# A minibinder for a Streptomyces arabinose-binding domain protein

The target was an alpha-L-arabinofuranosidase B arabinose-binding domain-containing protein from Streptomyces.

Target sequence: MPDLSLSSNNFPDFYVIERVGDVDIAKIETDIDRGNATFGWSGLQLDFGETGQLQRAVAPLGFYLRIDPLDGFRVHGKFYTAIVDAAVKAEVLEESTFVLERAEIDPEQVSFHSVKFPDRFLRHRNFQLFAEPVSTPADLQDACFRIAAPLAQGR

Starting minibinder: SKEEKQEANLYVIREIVVEEVIDIYAKKHKLSKKEKKNLDKYGDRIWIKGYKIVKKEQGGKIDYSKVFDKEFENKLVKQAAKELEKIMKEEKQ

All structures and binding changes described here were predicted by computer, and none was measured.

## Helix 1 beside the target's Ile32

The first mutant had asparagine in place of the binder's Glu7, which rested against the target's Ile32. The predicted effect on binding was positive, and this became the baseline. Asn7 kept the same contact, so a neutral amide may simply have suited that hydrophobic neighbour better than a carboxylate.

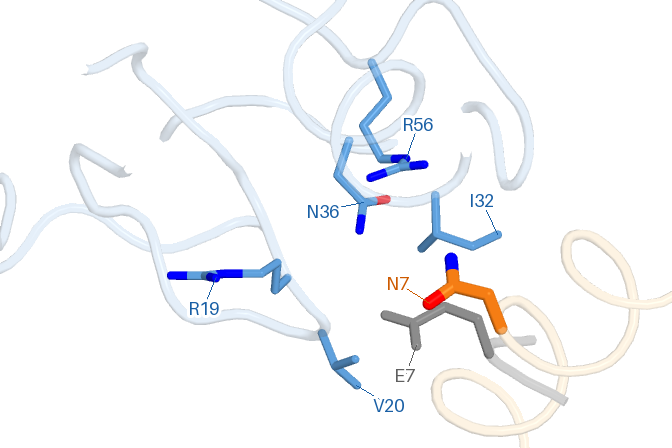
Asparagine (orange) in place of Glu7 (gray), with target residues including Val20, Ile32 and Asn36 in blue. Each close-up shows one of several predicted models, with close polar atoms joined by dashes; the text counts only contacts that most of the models share.

## Along helix 2

Next came histidine in place of Ile48, which lay against the target's Gly21 and His76. So edited, the binder was expected to bind less strongly, and Ile48 stayed. His48 hydrogen-bonded to the target's Asp22 and Arg74, and the binder's Lys55 gained a salt bridge to Asp22. These polar contacts, which compete with water, apparently did not repay the lost packing.

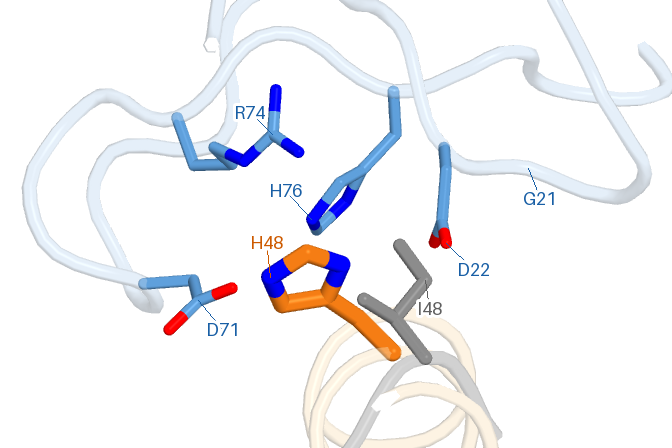
Histidine in place of Ile48, near the target's Gly21, Asp22, Arg74 and His76.

Lysine was evaluated in place of Arg45, which touched the target's Asp71 and hydrogen-bonded to its Leu70 backbone. Predicted binding was about level with the baseline, so arginine was retained. Lysine, also long and positive, reproduced both contacts, which probably explained the tie.

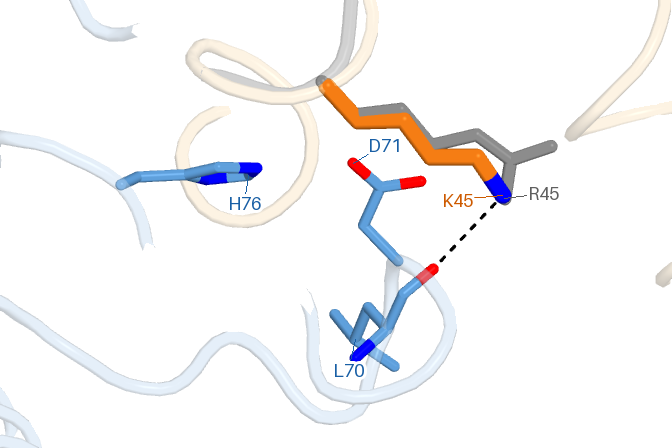
Lysine in place of Arg45, near the target's Leu70, Asp71 and His76.

Leucine then went in place of Lys52, whose positive charge sat near the target's Arg74. The computed effect was favorable, and Leu52 joined Asn7 in the baseline. The binder's Leu52 and Tyr51 now met the target's Asp22, while Ile48 reached Arg74. Relief of charge repulsion was a likely reason, perhaps helped by the added packing.

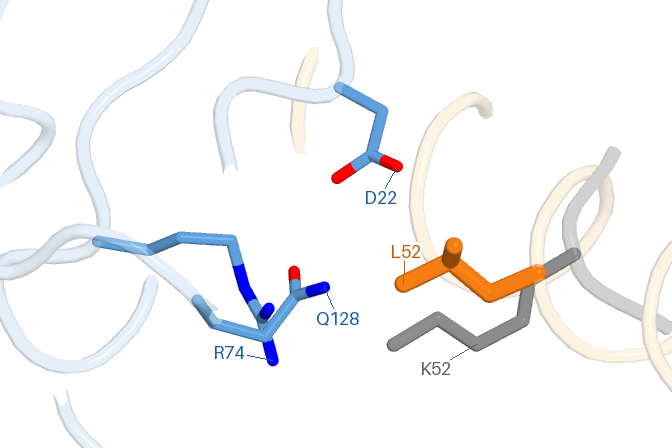
Leucine in place of Lys52, near the target's Asp22, Arg74 and Gln128.

## Helix 1 facing the target's Val20, Pro60 and Phe63

Another mutant carried leucine in place of Ala8, which had no consistent contact with the target. It was expected to bind about as strongly and was set aside. Leu8 reached the target's Pro60, but that touch seemed to add little.

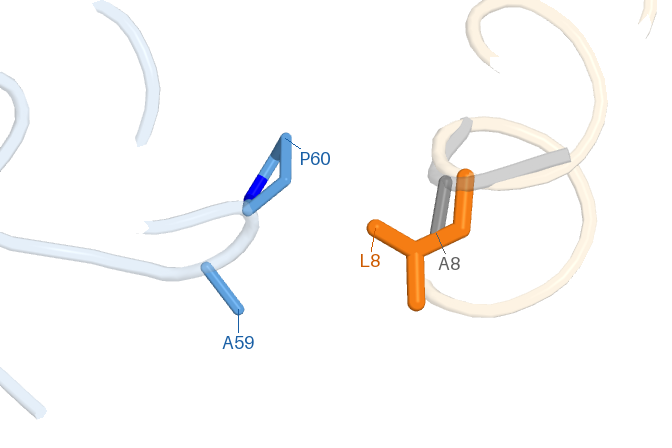
Leucine in place of Ala8, near the target's Ala59 and Pro60.

Tryptophan was tried in place of Arg14, which leaned on the target's Val20 and hydrogen-bonded to its Gly77 backbone. Modelled binding roughly matched the baseline, and Arg14 stayed. The indole lost the hydrogen bond but covered the target's Val20, Gly21 and Phe63. Elsewhere, the binder gained contacts with the target's Phe79, Val84 and Asp85 and gave up some with Leu70, Asp71 and Asp22, so gains and losses may have cancelled.

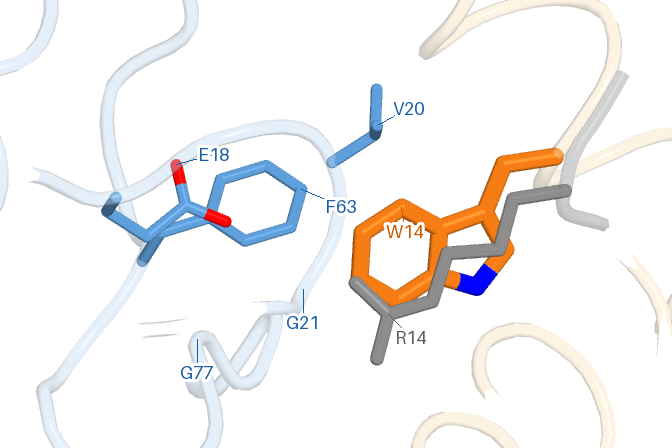
Tryptophan in place of Arg14, near the target's Val20, Gly21, Phe63 and Gly77.

Valine came next, in place of Tyr11. The tyrosine nestled among the target's Glu18, Val20, Pro60 and Phe63, hydrogen-bonding to Glu18, Arg56 and the Val20 backbone. The predicted effect was strongly negative, and valine was discarded. The complex could not be modelled reliably, plausibly because a short, nonpolar side chain supplied neither the ring's surface nor the hydroxyl.

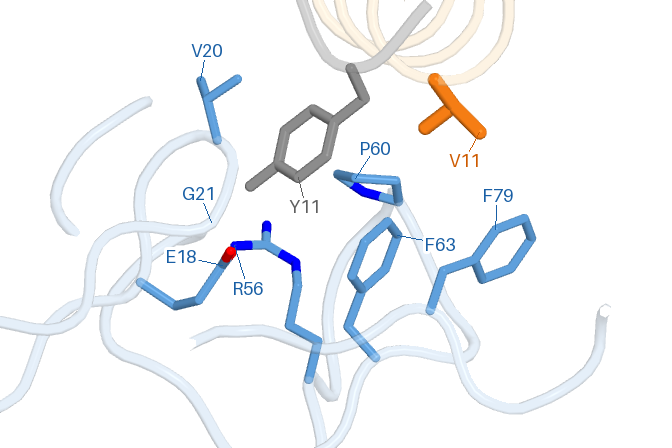
Valine in place of Tyr11, near the target's Glu18, Val20, Arg56, Pro60 and Phe63.

## Helix 2 and the loop beyond it

Phenylalanine was put in place of Ile48, which by now touched the target's Gly21, Asp22, Arg74 and His76. This binder was expected to bind far less strongly and was dropped. Phe48 kept only the Asp22 and Arg74 contacts, and the binder's Arg45 lost its salt bridge to the target's Asp71. Like histidine, the ring had left Gly21 and His76, suggesting that isoleucine's shape mattered beyond its hydrophobicity.

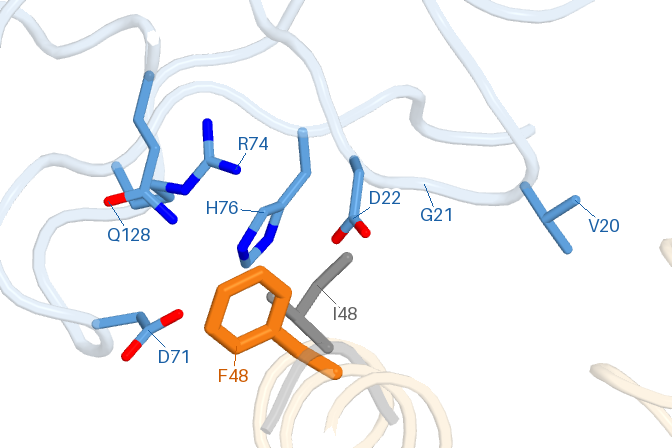
Phenylalanine in place of Ile48, near the target's Gly21, Asp22, Arg74 and His76.

Histidine was evaluated in place of Tyr64, a loop residue that only grazed the target's Ile32. Predicted binding was about the same as the baseline's, so tyrosine remained. His64 made no lasting contact, and the binder's Tyr51 slipped off the target's Asp22. Neither lost contact appeared to carry much weight.

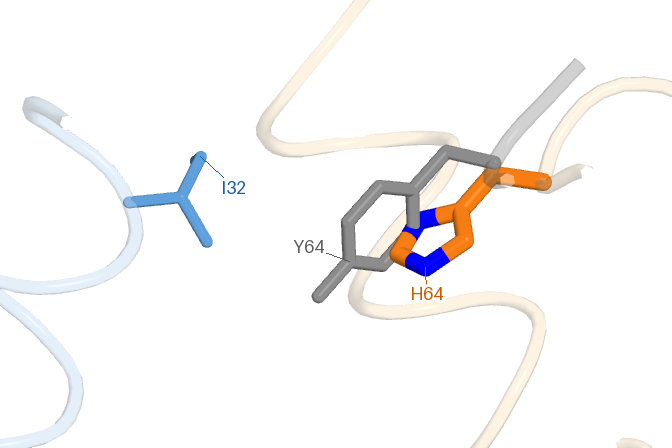
Histidine in place of Tyr64, with the target's Ile32.

Histidine also went in place of Trp47, which lay against the target's Val20 and hydrogen-bonded to its backbone. The computed effect was a large loss, and Trp47 was kept. His47 merely brushed Val20, and the binder's Ile48 lost touch with the target's Arg74. The smaller ring probably lacked the reach to pack and hydrogen-bond as the indole had.

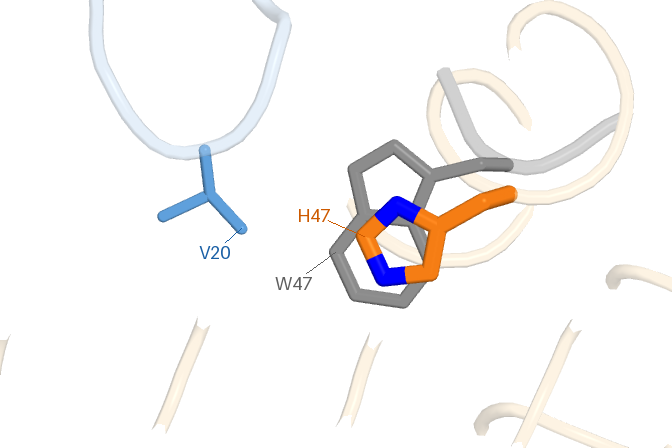
Histidine in place of Trp47, with the target's Val20.

## The middle of helix 1

The next mutation reversed a charge, with lysine in place of Glu19, which had no regular partner on the target. The binder was expected to bind about as strongly, and the baseline stood. Lys19 found no partner either, presumably because the position lay outside the interface.

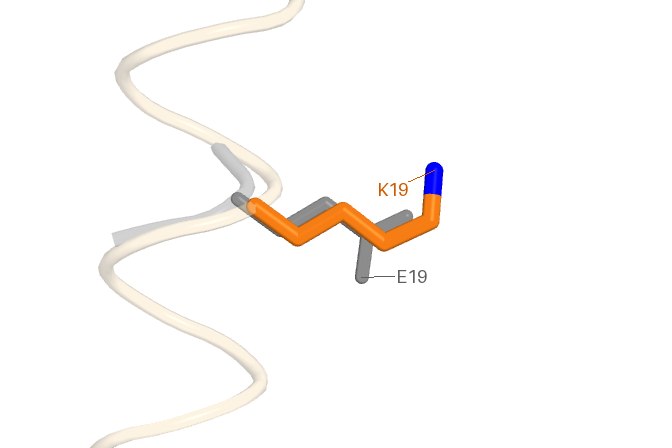
Lysine in place of Glu19, with no target residue near enough to draw.

Leucine was tried in place of Tyr11, removing the ring beside the target's Pro60 and Phe63 and the hydrogen bonds to Glu18, Arg56 and Val20. Predicted binding was far weaker than the baseline's, and the mutant was rejected. No dependable binding geometry emerged, suggesting that more aliphatic bulk than valine's still could not stand in for tyrosine.

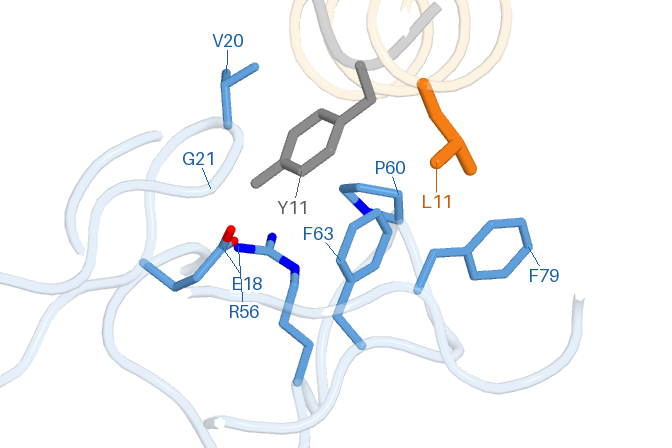
Leucine in place of Tyr11, near the target's Glu18, Val20, Arg56, Pro60 and Phe63.

## Helix 2 beside the target's Leu70

Leucine then went in place of Tyr42, which rested on the target's Leu70. The predicted effect was negative, so Tyr42 stayed. Leu42 made no persistent contact, and the binder's neighbouring Lys41 also came away from Leu70. The longer aromatic side chain may have held this part of the interface together.

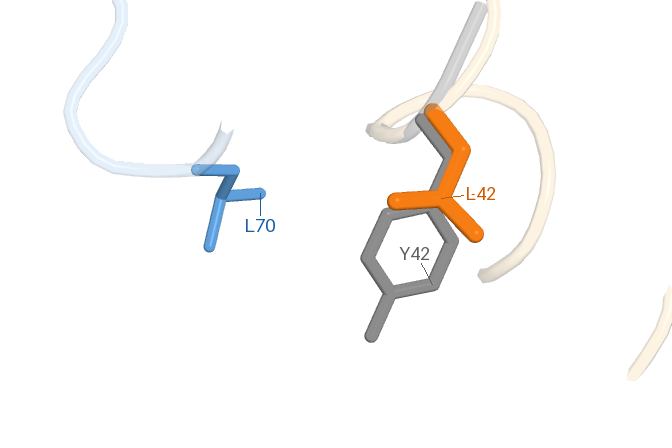
Leucine in place of Tyr42, with the target's Leu70.

## The contact face of helix 1

Tyrosine was put in place of Arg14, the residue spanning the target's Val20 and Gly77 backbone. So edited, the binder was expected to bind much less strongly, and arginine was retained. The mutant had no trustworthy placement on the target. Losing the Gly77 hydrogen bond seemed an insufficient reason, since tryptophan had been tolerated without it, and the contacts left the difference unexplained.

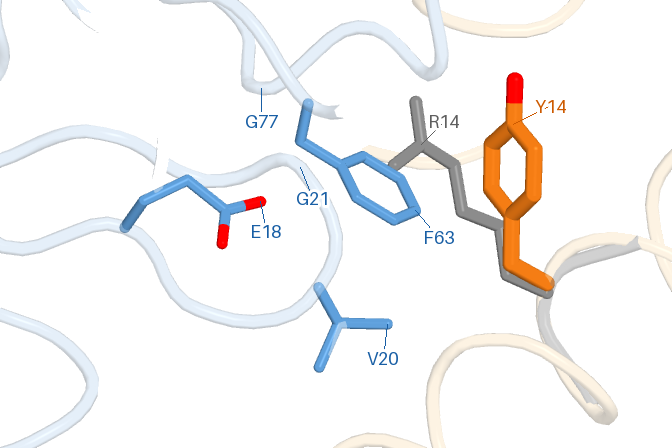
Tyrosine in place of Arg14, laid onto the earlier design's pose near the target's Val20, Phe63 and Gly77.

Methionine was evaluated in place of Tyr11, offering a flexible chain where the ring met the target's Glu18, Val20, Pro60 and Phe63. Computed binding fell far below the baseline, which was kept. The binder's position became uncertain, and flexibility apparently could not replace a flat ring with a polar tip.

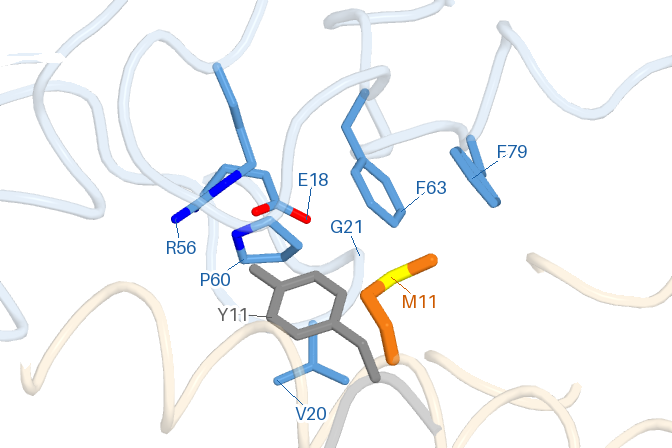
Methionine in place of Tyr11, laid onto the earlier design's pose near the target's Glu18, Val20, Pro60 and Phe63.

Glutamine in place of Tyr11 presented an amide to the tyrosine's hydrogen-bonding partners, the target's Glu18, Arg56 and Val20 backbone. The predicted effect was severely negative, and it was not carried forward. No convincing complex emerged, so hydrogen-bonding capacity alone seemed inadequate too.

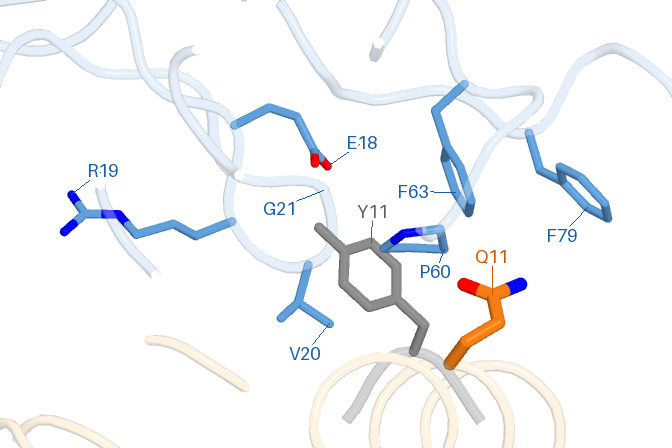
Glutamine in place of Tyr11, near the target's Glu18, Val20, Pro60 and Phe63.

Tyrosine then went in place of Asn7, which touched the target's Ile32. This binder was expected to bind more strongly and became the baseline. Tyr7 spread across the target's Val20, Ile32 and Asn36 and hydrogen-bonded to Asn36. The binder's Tyr64 settled against Ile32 while its Glu4 left that residue, and Ile48 withdrew from the target's Asp22 and Arg74. The ring's broader coverage and new hydrogen bond probably outweighed those losses.

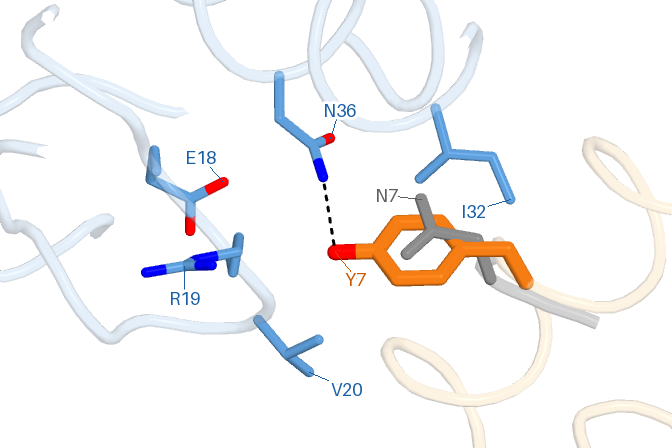
Tyrosine in place of Asn7, near the target's Val20, Ile32 and Asn36.

On this baseline, leucine was again evaluated in place of Tyr11, which still engaged the target's Glu18, Val20, Arg56, Pro60 and Phe63. Predicted binding was far weaker, and Tyr11 stayed. Once more the binder could not be placed with confidence, so Tyr7, a helical turn away, apparently could not compensate.

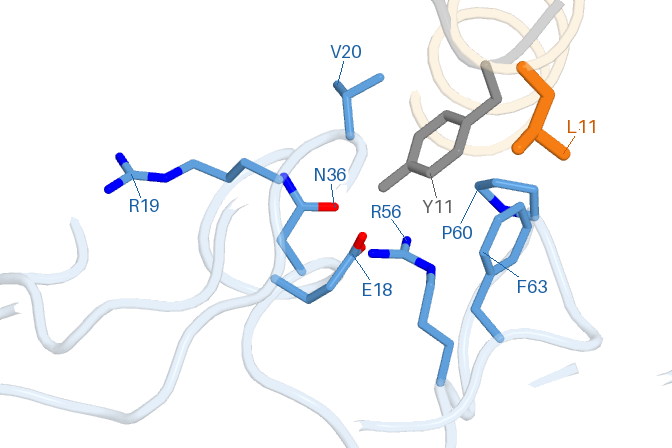
Leucine in place of Tyr11, laid onto the earlier design's pose near the target's Glu18, Val20, Arg56 and Phe63.

## The whole interface

The best design carried tyrosine in place of Glu7 and leucine in place of Lys52. It was predicted to bind far better than the starting design, with a confidently modelled interface.

Final minibinder: SKEEKQYANLYVIREIVVEEVIDIYAKKHKLSKKEKKNLDKYGDRIWIKGYLIVKKEQGGKIDYSKVFDKEFENKLVKQAAKELEKIMKEEKQ

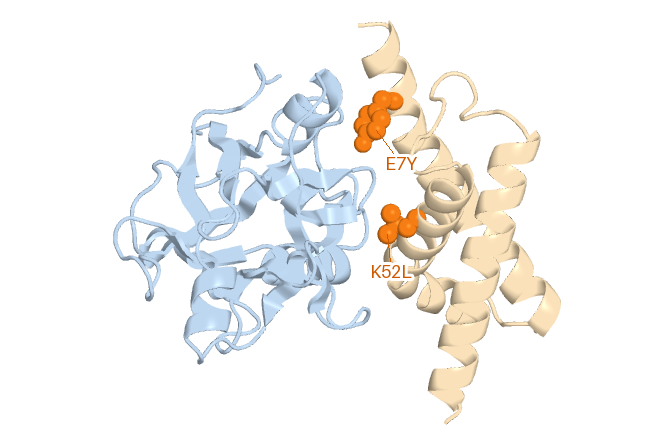
The final complex, with the target pale blue, the binder pale orange and the changed side chains, Tyr7 and Leu52, as orange spheres.

The predictions favored a binder that surrounded the target's Val20, using Tyr7, Leu10, Tyr11 and Arg14 from helix 1 and Trp47 from helix 2. Positions 7, 11 and 47 did best with aromatic side chains that both packed and hydrogen-bonded. Aliphatic residues, methionine or glutamine at 11, and histidine at 47, brought large predicted losses. Position 14 accepted arginine or tryptophan but not tyrosine.

Along the rest of helix 2, the predictions favored tyrosine over leucine at 42, against the target's Leu70, and accepted either long, positive side chain at 45. The binder's Asp44 formed salt bridges with the target's Arg66 and Lys78, though no mutation tested their worth. At 48, branched isoleucine against the target's Gly21 and His76 was preferred to either ring tried. At 52, the predictions favored neutral leucine, keeping positive charge away from the target's Arg74.